Target, conjugal transfer protein TraR: MNEQLKQQLHLQLQQMLESLLAQIAAQTSDVQVVELDQSRLGRLSRIDALQGQQMELETARRKQHQLQVIEGALLRINSDEYGSCFVCGEDIDLNRLMFDPTVTRCINCS

Starting antibody Fv, each chain numbered sequentially: VH: QVQLVQSGAEVKKPGSSVKVSCKASGYNILVYPIHWVRQAPGQGLEWMGWINPFSGDTQYNEKFKGRVTITADKSTSTAYMELSSLRSEDTAVYYCARIYKSFLYWGQGTTVTVSS VL: DIQMTQSPSSLSASVGDRVTITCKASQNIYNLLAWYQQKPGKAPKSLISSASTLRSGVPSRFSGSGSGTDFTLTISSLQPEDFATYFCQQYYSTRWTFGQGTKVEIK

Predicted starting complex, target first:
Amino acid sequence: MNEQLKQQLHLQLQQMLESLLAQIAAQTSDVQVVELDQSRLGRLSRIDALQGQQMELETARRKQHQLQVIEGALLRINSDEYGSCFVCGEDIDLNRLMFDPTVTRCINCS
Amino acid sequence: QVQLVQSGAEVKKPGSSVKVSCKASGYNILVYPIHWVRQAPGQGLEWMGWINPFSGDTQYNEKFKGRVTITADKSTSTAYMELSSLRSEDTAVYYCARIYKSFLYWGQGTTVTVSS
Amino acid sequence: DIQMTQSPSSLSASVGDRVTITCKASQNIYNLLAWYQQKPGKAPKSLISSASTLRSGVPSRFSGSGSGTDFTLTISSLQPEDFATYFCQQYYSTRWTFGQGTKVEIK
Repeated sequence: MNEQLKQQLHLQLQQMLESLLAQIAAQTSDVQVVELDQSRLGRLSRIDALQGQQMELETARRKQHQLQVIEGALLRINSDEYGSCFVCGEDIDLNRLMFDPTVTRCINCS
Repeated sequence: QVQLVQSGAEVKKPGSSVKVSCKASGYNILVYPIHWVRQAPGQGLEWMGWINPFSGDTQYNEKFKGRVTITADKSTSTAYMELSSLRSEDTAVYYCARIYKSFLYWGQGTTVTVSS
Repeated sequence: DIQMTQSPSSLSASVGDRVTITCKASQNIYNLLAWYQQKPGKAPKSLISSASTLRSGVPSRFSGSGSGTDFTLTISSLQPEDFATYFCQQYYSTRWTFGQGTKVEIK
């Protein structure tokens, strides 16, 4: 992998990280204290509120996993050990890396 | 080329546990998955399991399921393999290894001797 | 699991001999096979990956061939430092499996 392409992918990864951190920060600011007023809210409204809360938790977990994946890719590119398949060690196709620089498996191991 | 460095030899009693470490001085080995492989005296190589150090995902050889735990500590850039309920047949050299660009890179090995 | 069968289990040879070791996989592993050299008390040393690709620094007398299920390691002219145990490994699966090894001894 040439230095120009590596720098391009490094910049793309940094932009992905910044975007994800902004999304996480916005989600943290939007965290709502869900107060269940049982005298005014019906059973169905309480179920809907709890389901919304569960979906927010699942979104947070997905973003934390995505953060780990981006940080891993950044760590590999910063240590000059980028672009090898986690399973077979073969080079990951450059088109796959250009589309998603966090990919860790080649097409044959996906 | 970065060399994986493992903890020193251990002598253990049956029924106890051993925890072997794997890292490199001044280099973070947790950029790619770490595998653990063992070799009993005069025997072939036996894959024990691996860890993805970013997700924490592990996969184990079913022969060791329930007795092997593989972990990684990002703060010290160290991988660990713990084998519990040791038996005499667990006497072996234990290796950490990783694959990069289709080649395996091995630690120097850790001799674990299980004897009463 | 993918079983790897090496042949022979051991052989005796003299310096200068051509040595051939075979490895058979129980299923198609394409070219995702590696060869290793191991000396007593030492960790395995990578020789060949992708069935035929020599690792940098490995002497050109070592060569690999094959694909699918049948693979061969050849040492064209055995040297004193080549007396060791050789084994194959498939990495087509994350669950690595190894050949049982071939011990190359001095005759």

All structures and outcomes were computed rather than measured, with each effect judged by comparing the scores of predicted interfaces.

## Variant 1

VH I99P + VL Y91N, in CDR-H3 and CDR-L3, was far inferior by the score to the starting design, which remained the template. Both original side chains had rested against target C88, and VH I99 also against G89. No reliable binding mode was predicted, possibly because both nonpolar contacts were altered at once.

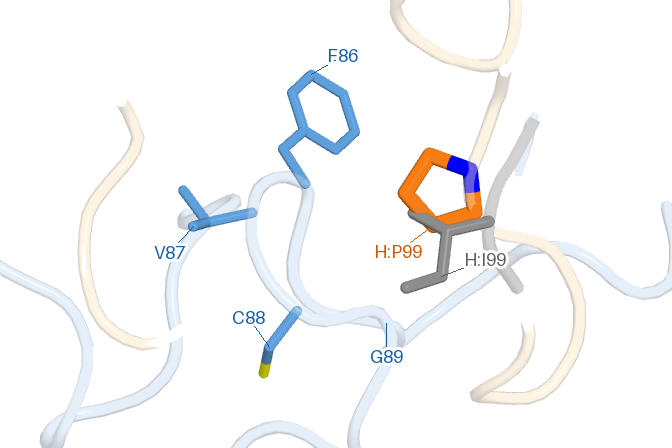
VH I99P near target F86 to G89, with the old side chain gray, the new one orange and target residues blue. Only one of the repeated predictions is pictured each time, with dashes for its possible hydrogen bonds; the description keeps to bonds found in a majority of the models.

## Variant 2

VH N28K + I99Y + K101S, spanning CDR-H1 and CDR-H3, scored as far inferior. VH N28 had only grazed target L75, whereas VH K101 had formed a salt bridge with target D91 and backbone hydrogen bonds to S84 and G89. The complex could not be modelled with confidence, leaving the cause unresolved.

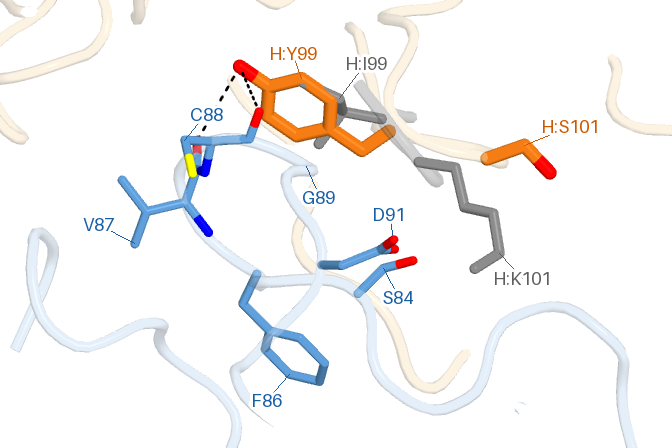
VH I99Y + K101S near target S84, C88, G89 and D91.

## Variant 3

VH L30R, in CDR-H1, was inferior by the score. Leucine and arginine alike only brushed target L75. Elsewhere, VH Y27 lost target E81 and VH Y32 lost a hydrogen bond to target S84, while VH F54 and Y100 gained contacts. The cost may therefore have been indirect.

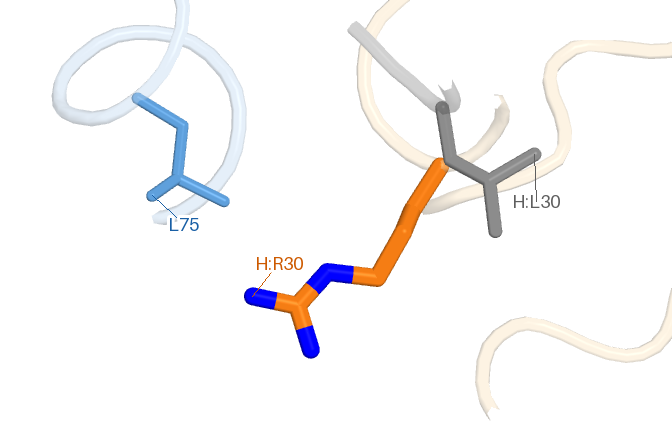
VH L30R near target L75.

## Variant 4

By the score, VH I99T + Y100H was far inferior. The smaller, polar threonine gave up the packing on target C88 and G89, while histidine hydrogen-bonded to target E81. VH K101 lost its bonds to target S84, G89 and D91, suggesting that CDR-H3 sat less well.

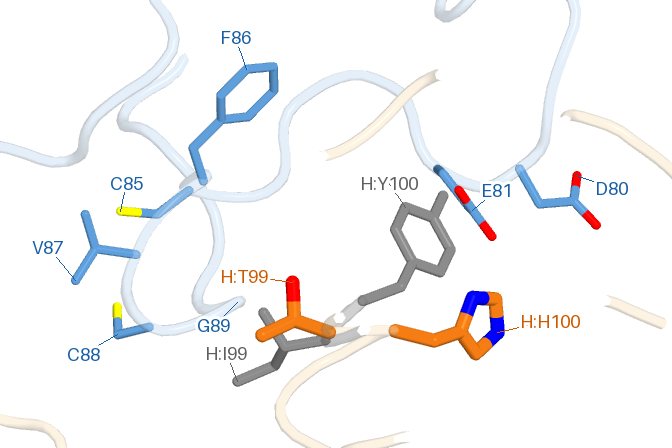
VH I99T + Y100H near target E81 and C85 to G89.

## Variant 5

VH P33N, in CDR-H1, proved inferior. Asparagine kept proline's contact with target F86, added a backbone hydrogen bond to it and reached V87. However, the binder shifted, separating VH V31 from target L75 and VH F54 from G72. Proline's rigidity may have helped hold these residues against the target helix.

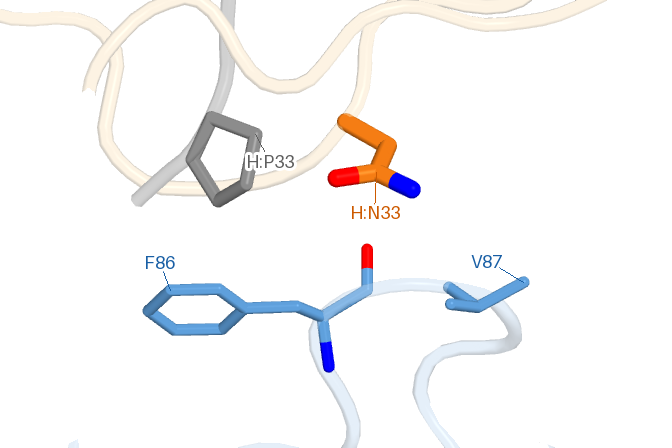
VH P33N near target F86 and V87.

## Variant 6

VL Y92V, in CDR-L3, was superior by the score and became the template. Tyrosine had made no consistent target contact, and valine only skimmed target V87, so the contacts did not explain the gain.

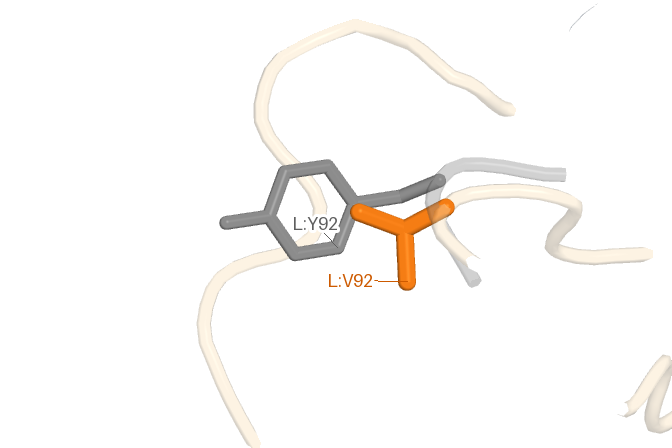
VL Y92V, with no target residue close enough to be drawn.

## Variant 7

VH Y27H + Y32T + K101H scored as inferior to the new template. VH residue 27 lost target E81, and histidine at VH 101 held only a hydrogen bond to target S84. VH Y32 had spanned target R76, E81, S84 and F86, but the short threonine reached only F86. These combined losses plausibly explained the decline.

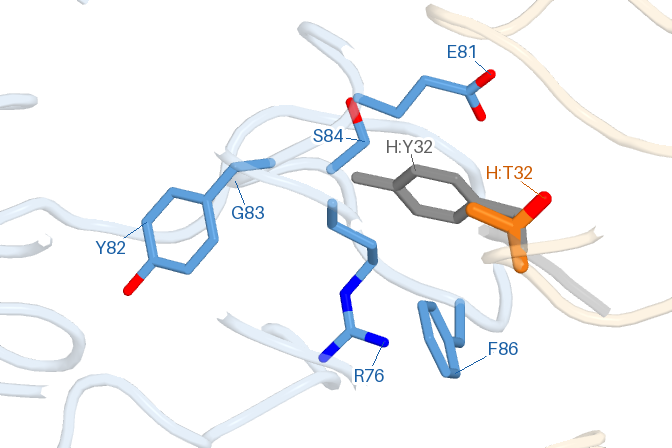
VH Y32T near target R76, E81, S84 and F86.

## Variant 8

VH I99V + S102N, both in CDR-H3, was far inferior by the score. Valine, one carbon shorter than isoleucine, made only marginal contact with target C88 and G89. Asparagine kept serine's bonds to target G89 and E90 and added contact with E90, but VH K101 lost its bond to G89. Looser packing was a possible cause, although neither swap was isolated.

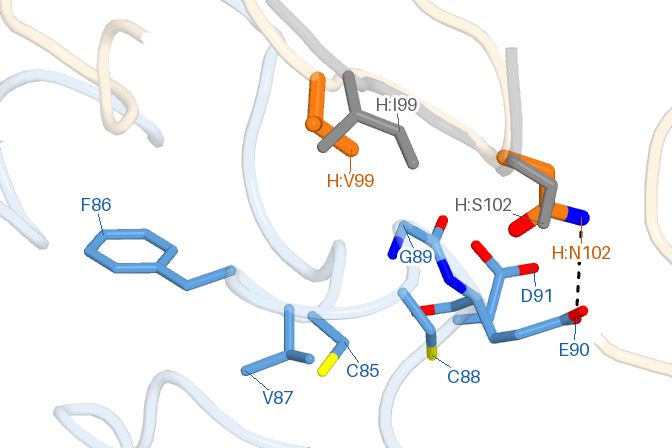
VH I99V + S102N near target C88, G89 and E90.

## Variant 9

The score placed VL Y91W + S93V, in CDR-L3, as far inferior. VL Y91 had lain against target C88, with VL S93 at the fringe of V87. No dependable complex emerged, perhaps because tryptophan was too bulky for this position.

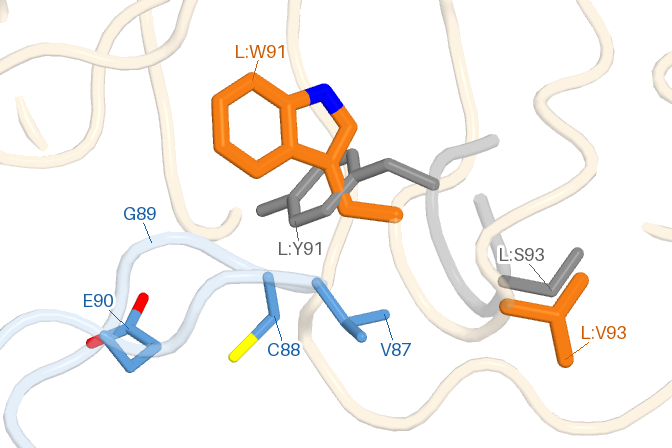
VL Y91W + S93V near target V87 to E90.

## Variant 10

VH Y32R, in CDR-H1, was level with the template and was not adopted. Arginine formed a salt bridge with target E81 and hydrogen bonds to S84 and C85, but lost tyrosine's packing on R76 and its bonds to the E81 and G83 backbone. Gains and losses apparently cancelled.

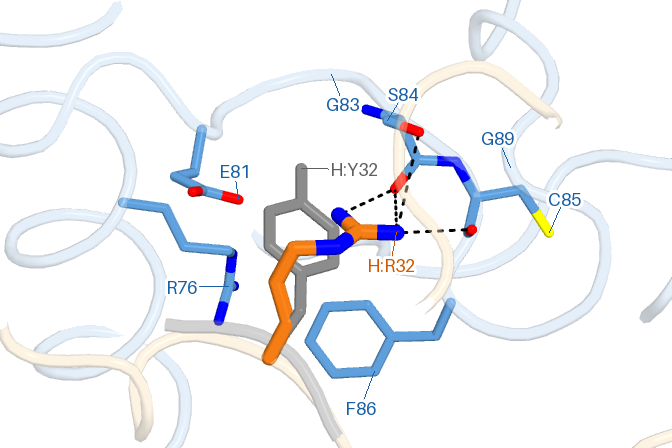
VH Y32R near target R76, E81, S84, C85 and F86.

## Variant 11

VH Y27N + Y100F was equivalent by the score, so the template stood. Asparagine lost target E81, while phenylalanine preserved the packing on E81 and S84. Elsewhere, VH K74 gained a salt bridge with target E71, and VL T94 lost target V87. Neither tyrosine hydroxyl appeared essential.

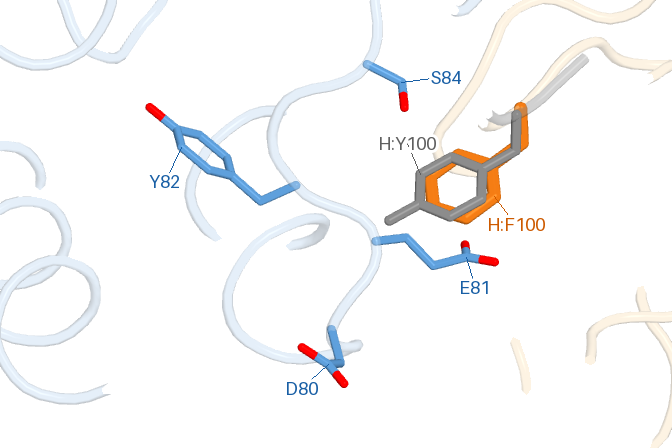
VH Y100F near target E81 and S84.

## Variant 12

VH Y100H + VL Y91L was superior by the score, and both swaps entered the template. Histidine replaced packing on target E81 and S84 with a hydrogen bond to E81, and leucine maintained nonpolar contact with target C88. VH L30 and F54 gained packing on the target helix, while VH Y32 moved off target R76 and E81. Neither swap could be credited alone, but the result pointed to I99T, or the pairing, as the problem in variant 4.

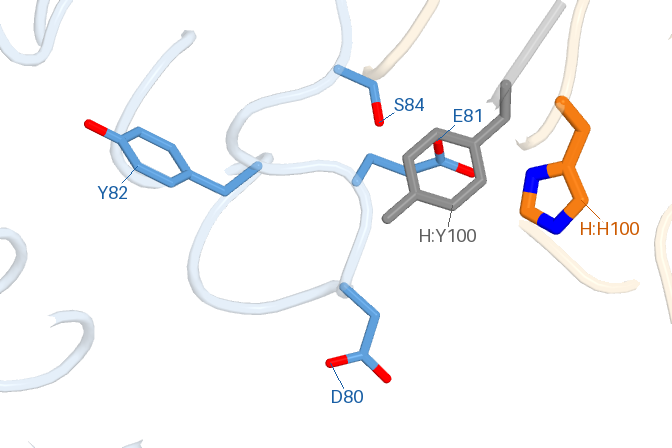
VH Y100H near target D80, E81 and S84.

## Variant 13

VH I99A + H100K + VL V92W was far inferior to this template. Lysine formed a salt bridge with target E81, and tryptophan added hydrogen bonds at target N108 and S110. Alanine, however, lost the packing on target C88, and the helix contacts gained in variant 12 receded. The new polar bonds apparently did not compensate.

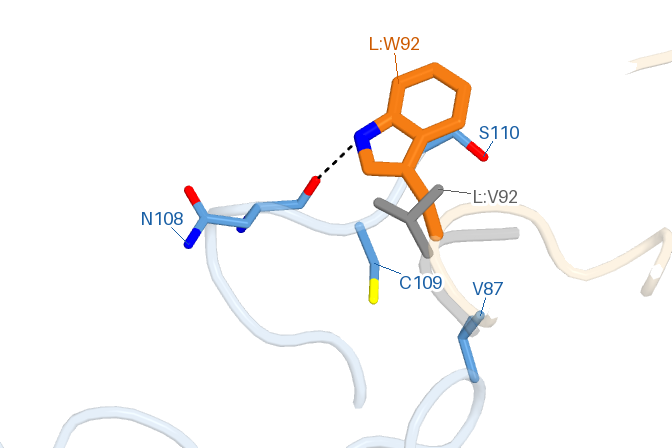
VL V92W near target V87 and N108 to S110.

## Variant 14

VL L32R + L91I + T94R, in CDR-L1 and CDR-L3, scored on a par with the template and was not kept. VL R32 turned packing on target E90 into a salt bridge, but VL I91 loosened the contact with target C88. VL R94 still packed on target V87 while placing a positive charge near target R105. These effects may have offset one another.

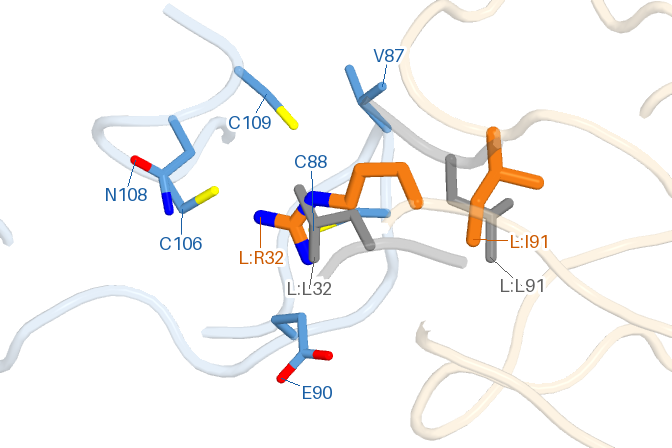
VL L32R + L91I near target V87, C88 and E90.

## Variant 15

VH Y32R + N52Y + VL T94D was superior by the score, and all three swaps were kept. Arginine formed a salt bridge with target E81 and bonded to the S84, C85 and F86 backbone. In CDR-H2, asparagine had only grazed target F86, whereas tyrosine packed on it and hydrogen-bonded to R76. Aspartate retained target V87 and paired with R105. Since VH Y32R alone had been neutral on an earlier template, the gain may have depended on the accompanying swaps.

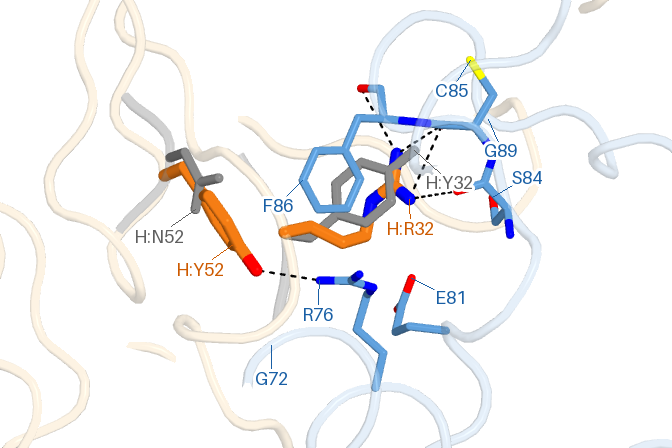
VH Y32R + N52Y near target R76, E81 and S84 to F86.

## The best design

Variant 15 was the best overall and far superior to the start by the score, with a confidently predicted interface. It carried VH Y32R + N52Y + Y100H and VL Y91L + Y92V + T94D.

Final sequence: VH: QVQLVQSGAEVKKPGSSVKVSCKASGYNILVRPIHWVRQAPGQGLEWMGWIYPFSGDTQYNEKFKGRVTITADKSTSTAYMELSSLRSEDTAVYYCARIHKSFLYWGQGTTVTVSS VL: DIQMTQSPSSLSASVGDRVTITCKASQNIYNLLAWYQQKPGKAPKSLISSASTLRSGVPSRFSGSGSGTDFTLTISSLQPEDFATYFCQQLVSDRWTFGQGTKVEIK

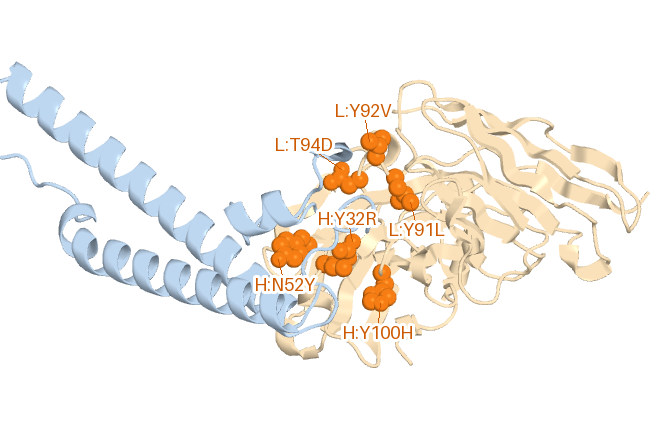
The final complex, with the target pale blue, the binder pale orange and side chains that differ from the start as orange spheres.

## What the target wants

The predictions favored nonpolar packing on the target loop from F86 to G89. VH P33 and Y52 covered F86, while VH I99 and VL L32 and L91 covered C88. Hydrophobic VH L30, V31 and F54 lay along the target helix around L75.

Complementary polar groups surrounded this core. Target E81 accepted positive or hydrogen-bonding side chains at VH 32, 98 and 100, and target E90 bonded to the small VH S102 and VL S50. Target R76 was met by the tyrosine at VH 52, and target R105 by an acid at VL 94.

The predictions argued most consistently against replacing VH I99: every variant that did so was far inferior, although each carried other swaps. They also disfavored arginine at VH 30, asparagine at VH 33 and, less certainly, asparagine or tryptophan at VL 91. Compact valine was preferred to tyrosine at VL 92. Extra salt bridges did not reliably improve the predicted interface, and no variant that lost packing on target C88 came out ahead.